Designing a minibinder for a K Homology domain-containing protein from Diptera

Target sequence: MMCLTATKRYNLNLYKGSSPTVVHEKKKMLDITRDRPIKIAVRVQVPVRDHPKFNFVGKLLGPKGNSLKRLQEETMCKMAVLGKGSMRDRKKEEELRLSGDPRYAHLSEDLHVEISTYTAPAEAHARIAYALAEVRRFLVPCFLSLNDS

Starting minibinder: SNVIWISIDEIPRFIAKYMQEGKLSKGAEFSAEELREKARRLKRLIKSLEKLIKFMEENKEEYSEYDIENAKNKLKAYKSAYRIVKRALKKLEQ

In silico complex, binder last:
């Protein structure tokens, strides 16, 4: 009983970041009370048809998978390279695809990077946006844009 | 299906879309611990948005100035919210 009555509380009113010249009192409120975590997941297509000779999987993973690990840490998102061509051993890839194991169902899909995060909605959206920007850097071969100019 | 597939050409559009998914906050009462958590979450969001805006500014051929300005306006709103939360914490902890 006494511990609850000793806790002070503050009434917080925030607003959405719209134009600063027009503000209604109810529109001054930012919805920080809606912190229930959500999961956002997206799949970024790897452009294998546009660049059939590029080793996108190798570039995304880097030595011992360290590039992908750094991307995940910097963006606070989980990332996985999935789909057709995501495994080095193509015979094993086909065997796993046909096995019916749900863990390998993605092998029936085009090569992609799956990006997901689980956090408060505003933060989740910002993380996915940043992750999309970072992953794109690995999917645009620099030799096409820089070395031939 | 609920699967979102994004091609490389669509990435700038989806970045803008996710930046626009903010929601209005309604007034509520909060403890000091709740406000500290909100401040931490806002700080992380601000850092992520600052990095994204810098990336967009370095790649202006792929992002409209309108998209960058919208992101900057959202950043200003989140920074304002952060300051409000920090002020509330200061008042509670006096």
């Amino acid at each position: 009983m006494m511990c609850l009555t000793a806790t002070k509380r503050y009434n917080l009113n925030l607003y959405k970041g719209s134009s600063p010249t027009v503000v209604h009192e109810k529109k001054k409120m930012l919805d920080i009370t809606r912190d229930r975590p959500i999961k956002i997941a997206v799949r970024v297509q790897v452009p294998v048809r546009d660049h059939p000779k590029f080793n996108f999987v190798g570039k995304l993973l880097g030595p011992k998978g360290n590039s992908l690990k750094r991307l995940q840490e910097e963006t606070m998102c989980k990332m996985a390279v999935l789909g057709k061509g995501s495994m080095r051993d193509r015979k094993k890839e086909e065997e796993l695809r046909l096995s019916g194991d749900p863990r390998y169902a993605h092998l029936s899909e085009d090569l992609h990077v799956e990006i997901s995060t689980y956090t408060a909605p505003a933060e989740a959206h910002a993380r996915i946006a940043y992750a999309l920007a970072e992953v794109r850097r690995f999917l645009v071969p620099c030799f096409l844009s820089l070395n031939d100019s | 299906s609920n699967v979102i597939w994004i091609s490389i050409d669509e990435i700038p559009r989806f970045i803008a879309k996710y930046m626009q998914e903010g929601k209005l906050s309604k007034g509520a009462e909060f403890s000091a611990e709740e406000l500290r958590e909100k401040a931490r979450r806002l700080k992380r969001l601000i850092k992520s948005l600052e990095k994204l805006i810098k990336f967009m500014e370095e790649n202006k051929e792929e992002y409209s100035e309108y998209d960058i300005e919208n992101a900057k306006n959202k950043l200003k709103a989140y920074k304002s919210a952060y300051r409000i939360v920090k002020r509330a914490l200061k008042k509670l902890e006096q």

All structures and binding changes here come from a computational model of the interface, not from measurement.

1. The I8V change is predicted to be neutral for binding. In the binder's first helix, valine reaches the same target residues as isoleucine, Pro47 and Leu139, though the binder shifts. This nonpolar patch seems to accept one carbon fewer. The starting design stays.

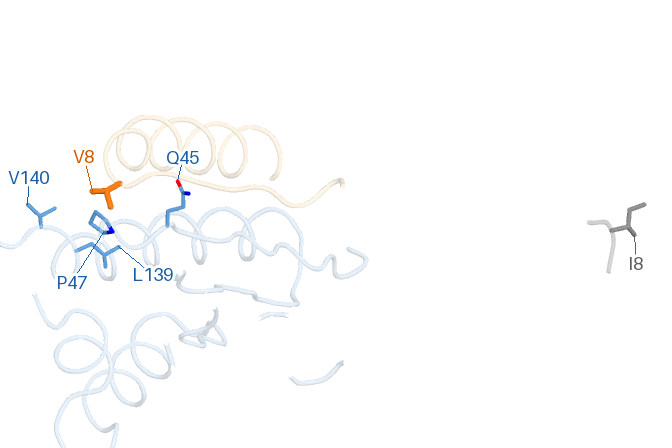
I8V near target Pro47 and Leu139, with the old binder overlaid on the new pose, the old side chain gray, the new one orange and target residues blue. The close-ups each come from a single predicted structure, whose polar contacts are dashed; some don't hold up in repeat predictions, and the text doesn't count them.

2. Here E21Q, K38R, R44Y and K91L together keep predicted binding steady. The binder docks differently. Its loop residue 21 still meets target His125, while in helix 2, residue 38 loses a faint contact and residue 44 trades target Met76 for Lys28. In helix 3, residue 91 leaves target Tyr10. None is kept.

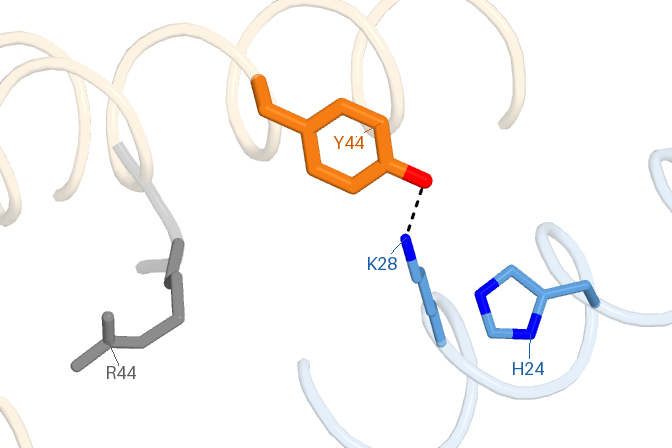
R44Y, overlaid on the new pose, with target His24 and Lys28.

3. My read on I4V: probably no real difference in predicted affinity. Either residue in this N-terminal loop touches target Val42 and forms a backbone hydrogen bond with target Arg43, a bond that needs no particular side chain. The binder moves and its strand loses hydrogen bonds. Ile4 stays.

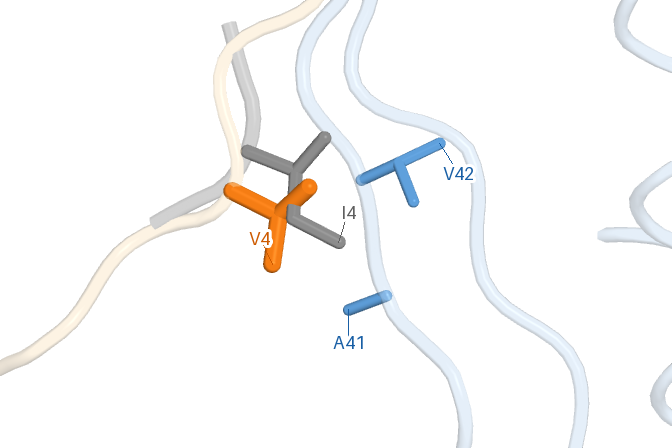
I4V beside target Ala41 and Val42.

4. The L24K variant is expected to bind about as well as the best design so far. The loop leucine only grazes the target, including Tyr15 and Met29, and lysine makes no lasting contact, so there is apparently little to lose. Leu24 stays.

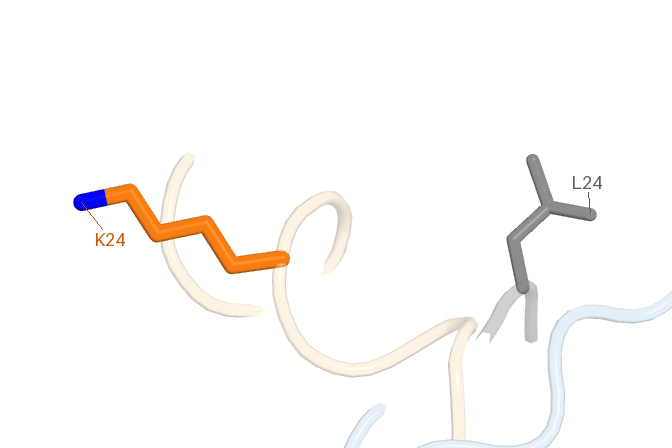
L24K, overlaid on the new pose, with no target residue close enough to draw.

5. The E62Q change is neutral for modelled binding. The loop glutamate only brushes target Arg136, and glutamine loses that touch. The charge seems to contribute little in this design, which stays as it is.

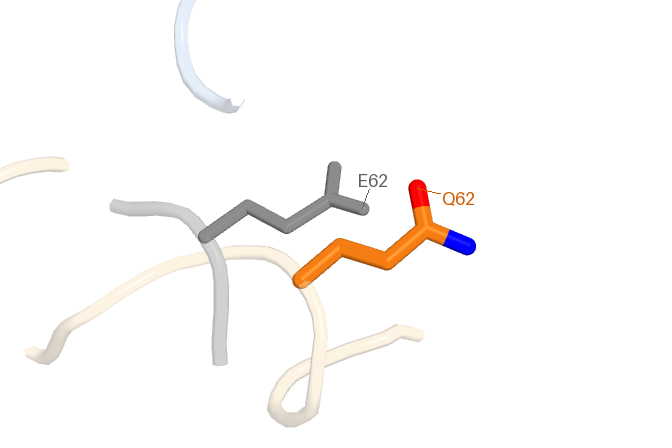
E62Q, overlaid on the new pose, with no target residue in range.

6. Here W5L, L45I, S48H and F55I raise predicted binding greatly. Binder Leu5 keeps target Arg43 and Gln45 but gives up tryptophan's contacts with Glu109 and His112. Along binder helix 2, Ile45 adds target Ala122 and Glu123 to Ala126. Ser48 hardly reached target Tyr130, whereas His48 lies against it and Met76, and hydrogen bonds to the backbone of Glu74. Ile55 extends from target Ala133 to Tyr130, Glu134 and Arg137. Helix 2 plausibly fits the target's helical face more closely, but no single change can take the credit. All four are carried forward.

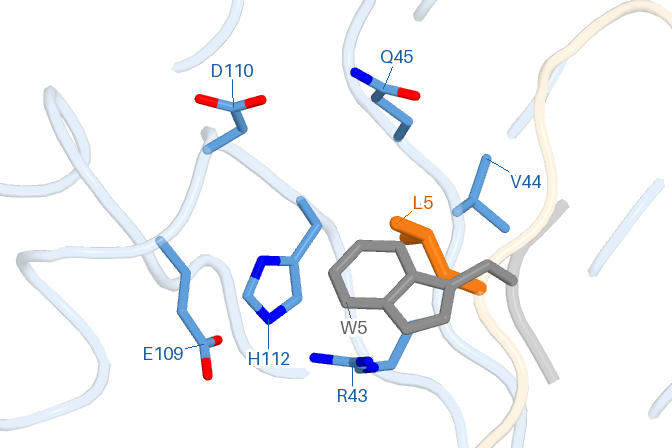
W5L among target Arg43, Gln45, Glu109 and His112.

7. My read on I6F, E21Q, R44A and E62A: probably a large loss in predicted affinity. The model cannot place this candidate reliably, so its contacts are unknown. In the best design so far, Ile6 lies against target Val42 and Val44, Glu21 meets target His125, and Arg44 and Glu62 now form salt bridges with target Glu123 and Arg136. Crowding by phenylalanine or removal of those bridges could be responsible. None is kept.

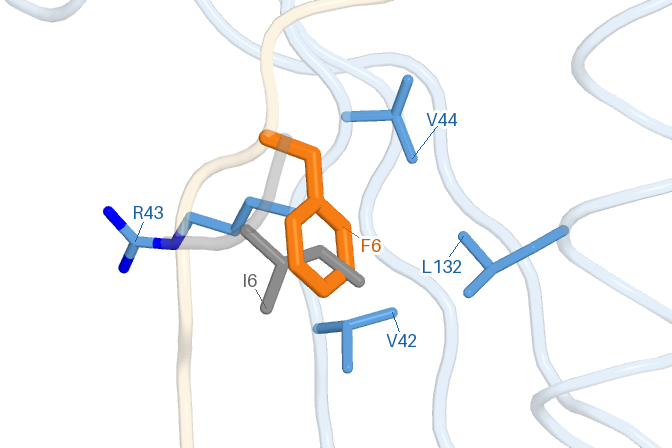
I6F with target Val42, Arg43, Val44 and Leu132.

8. The E29D variant is predicted to bind far less avidly than the best design so far. Glu29, in the binder's strand, touches target Tyr10 and Asn11 and hydrogen bonds through its backbone to Arg9. Aspartate loses these contacts, and binder Ala28 and Phe30 lose their backbone bonds too. Aspartate is shorter and a poor strand former, which may undo the pairing. Glu29 stays.

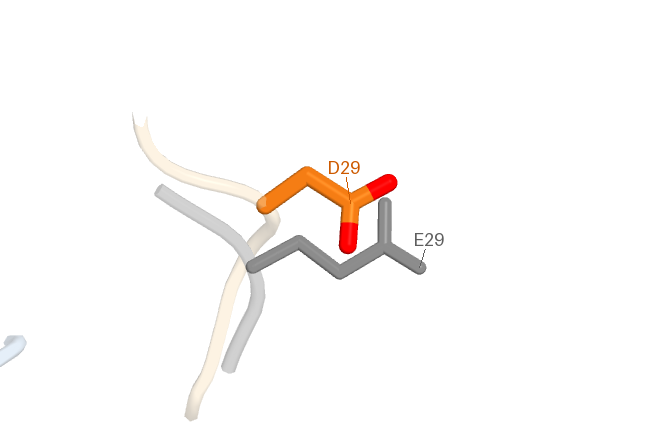
E29D, overlaid on the new pose, with no target residue near enough to show.

9. The R44Q, I55A, Y63F and K74R changes together hurt predicted binding badly. The binder docks another way, with none of the four holding the target. Lost are Arg44's bridge to target Glu123, Ile55's broad contact around target Ala133, loop Tyr63's faint touch, and helix 3 Lys74's contact with target Leu30. Weakening helix 2 is a plausible but untested cause. The set is dropped.

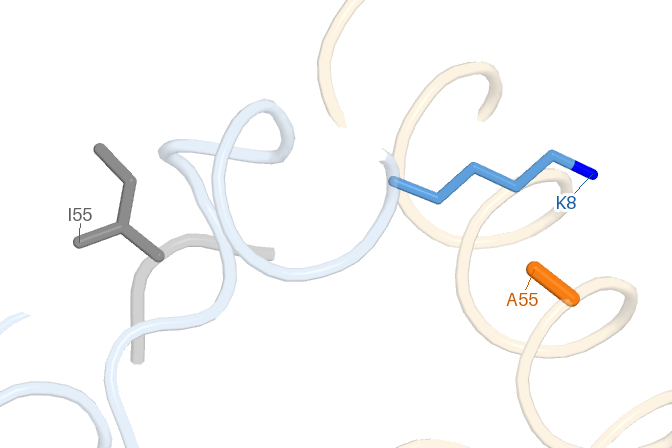
I55A, overlaid on the new pose, with target Lys8.

10. Here K51N sharply lowers modelled binding. Lys51, in helix 2, touches target Tyr130 and forms a salt bridge with Glu74. Asparagine hydrogen bonds to Tyr130 but loses Glu74, and the binder shifts, shedding strand hydrogen bonds. A short, neutral amide seems a poor substitute for lysine's reach and charge. Lys51 stays.

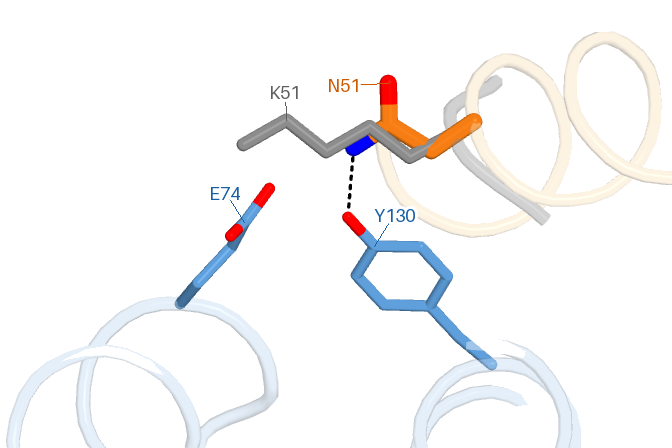
K51N with target Glu74 and Tyr130.

11. My read on I15W, Y18V, F30Y and A88K: probably a large loss in computed affinity. In binder helix 1, Ile15 covers target Ala129, Leu132 and Ala133, while tryptophan only skims Ala129. Tyr18 spans target Ile40, His125, Ile128 and Leu132, while valine keeps only His125. Binder Tyr30 loses phenylalanine's strand contacts, and Lys88 loses alanine's contact with target Tyr10. With several nonpolar fits disturbed, the blame cannot be divided. None is kept.

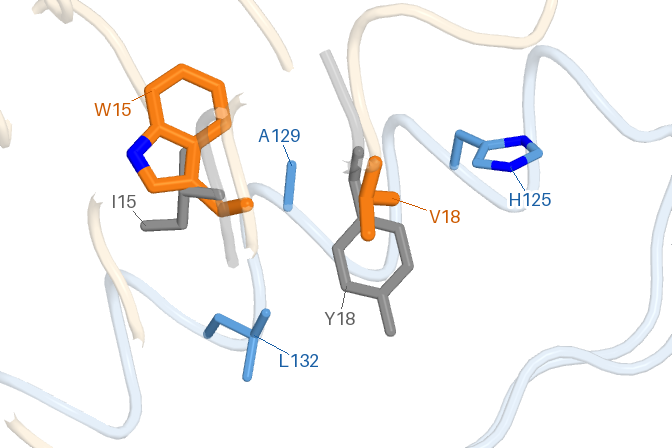
Y18V and I15W, overlaid on the new pose, with target His125, Ala129 and Leu132.

12. The A81S variant is expected to bind more avidly than the best design so far. In helix 3, alanine touches target Leu14, whereas serine has no lasting partner. Binder His48 gains target Arg127, but other contacts vanish, including binder Arg41's salt bridge with target Asp35. The contacts do not explain the gain. Ser81 is carried forward.

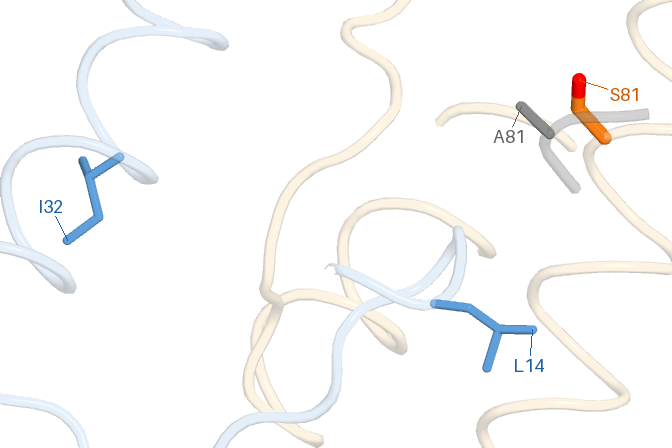
A81S near target Leu14 and Ile32.

13. The E21L change helps predicted binding. Both side chains touch target His125, but leucine may suit the face of its ring better than a polar group does. The gain could also be indirect: as the binder settles, its Ile11 reaches target Val44, its Ser25 reaches target Leu14, and its Lys23 makes a backbone hydrogen bond with target Asp31, although its His48 loses the bond to target Glu74. Leu21 is carried forward.

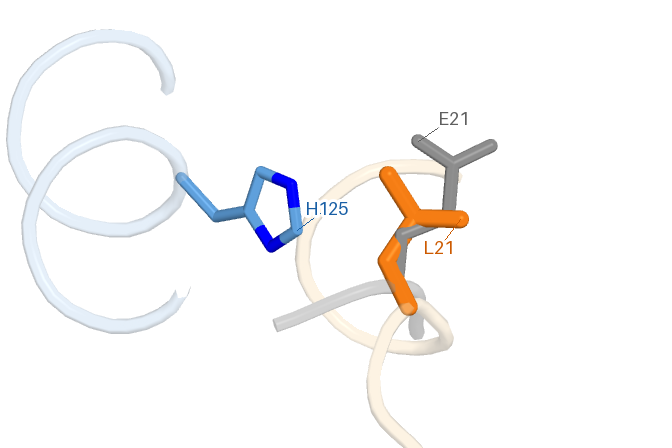
E21L beside target His125.

14. Here K26Y keeps modelled binding steady. The loop lysine grazes target Leu12 and Thr33, and tyrosine grazes only Thr33. The ring apparently finds no surface to cover, and Lys26 stays.

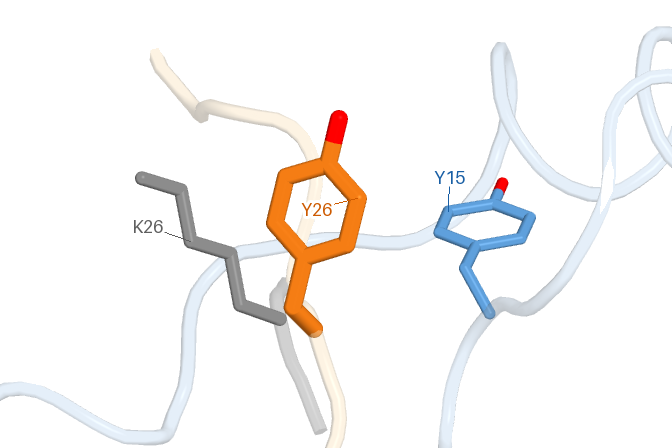
K26Y with target Tyr15.

15. My read on L5M, P12D, E29W and Y78F: probably a large loss in predicted affinity. Binder Met5 adds target His112, and Asp12 in helix 1 gains a salt bridge with target Arg136. But the binder docks differently: its Trp29 loses target Arg9 and Asn11, and its Phe78, in helix 3, trades target Leu30 and Ala122 for Ser19 and Pro20. Position 29 is a suspect, given E29D, but is not isolated here. The set is dropped.

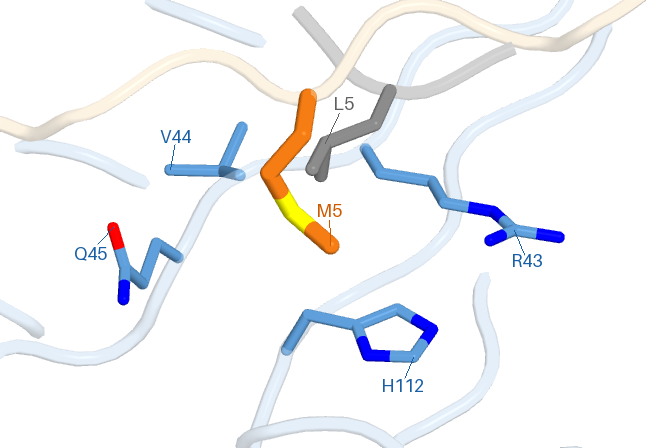
L5M with target Arg43, Val44, Gln45 and His112.

16. The I15V variant is predicted to bind less avidly than the best design so far. Valine keeps target Ala129 but loses Leu132 and Ala133, despite binder Ile6 and Tyr18 picking up nearby contacts. Since tryptophan also lost those partners, this site seems to need the right shape rather than sheer bulk. Ile15 stays.

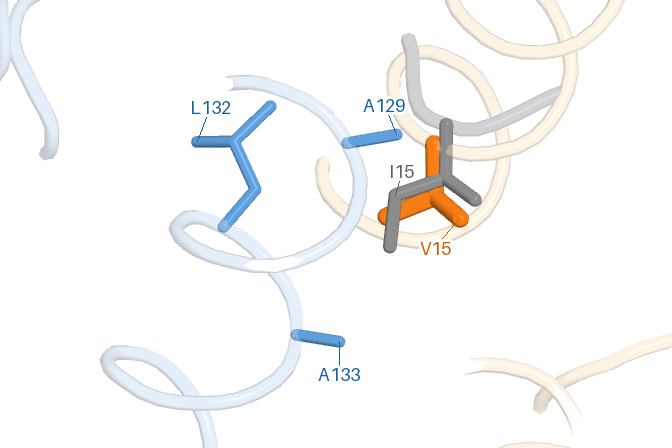
I15V facing target Ala129, Leu132 and Ala133.

17. The G27Y change hurts modelled binding badly. Gly27, just before the binder's strand, skims target Asn11, Leu12 and Asn13. Tyrosine holds none of them, and as the binder moves, its Ile6, Ile8 and Ile15 each lose a contact. The loop may need glycine's small size or backbone freedom, so Gly27 stays.

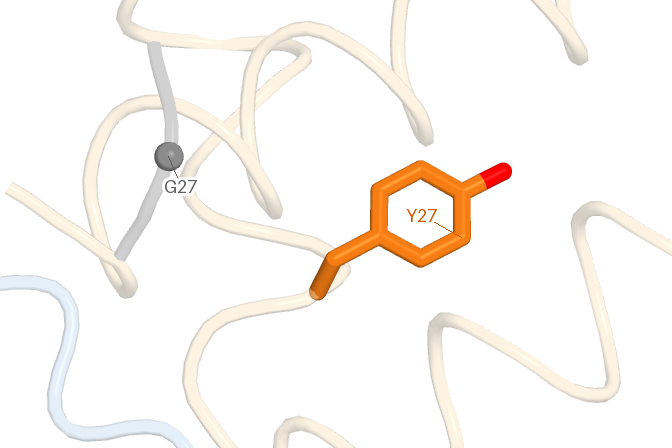
G27Y, overlaid on the new pose, with no target residue within drawing range.

18. Here K91E keeps predicted binding steady. Both side chains lie against target Tyr10, and glutamate adds a hydrogen bond to it. The sign of the charge seems unimportant at this end of helix 3, and Lys91 stays.

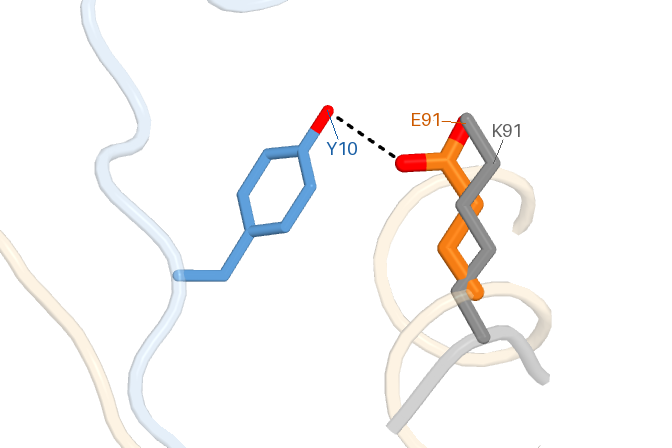
K91E beside target Tyr10.

The best design overall is candidate 13, carrying W5L, E21L, L45I, S48H, F55I and A81S. Its interface is modelled with confidence, and it is predicted to bind far better than the start.

Final sequence: SNVILISIDEIPRFIAKYMQLGKLSKGAEFSAEELREKARRLKRIIKHLEKLIKIMEENKEEYSEYDIENAKNKLKAYKSSYRIVKRALKKLEQ

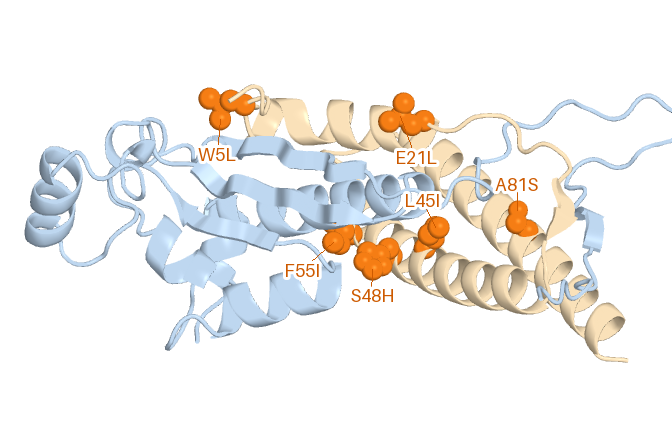
The final complex, with the target pale blue, the binder pale orange and side chains that differ from the start as orange spheres.

The predictions favor a binder that pairs with two stretches of target backbone and covers the helical face. Binder Ile4 and Ile6 pair with target Arg43 and Gln45, while binder residues 28 to 30 pair with target Arg9 to Leu12, supported by Gly27 and Glu29. Helix 1 does best with Ile15 against target Ala129, Leu132 and Ala133, and the better designs keep aromatic Tyr18 beside it and place Leu21 at target His125.

On helix 2, the predictions favor branched Ile45 and Ile55 with a histidine at 48, tested only as a group with Leu5, and a long, positive side chain at 51, near target Glu74 and Tyr130. Serine is favored at 81 for unclear reasons, and positions 4, 8, 24, 26 and 91 tolerate the single changes tried. The predictions argue against shrinking residue 15, putting bulk at 27, aspartate at 29 or asparagine at 51, and trusting a new hydrogen bond or salt bridge when the surrounding fit is lost.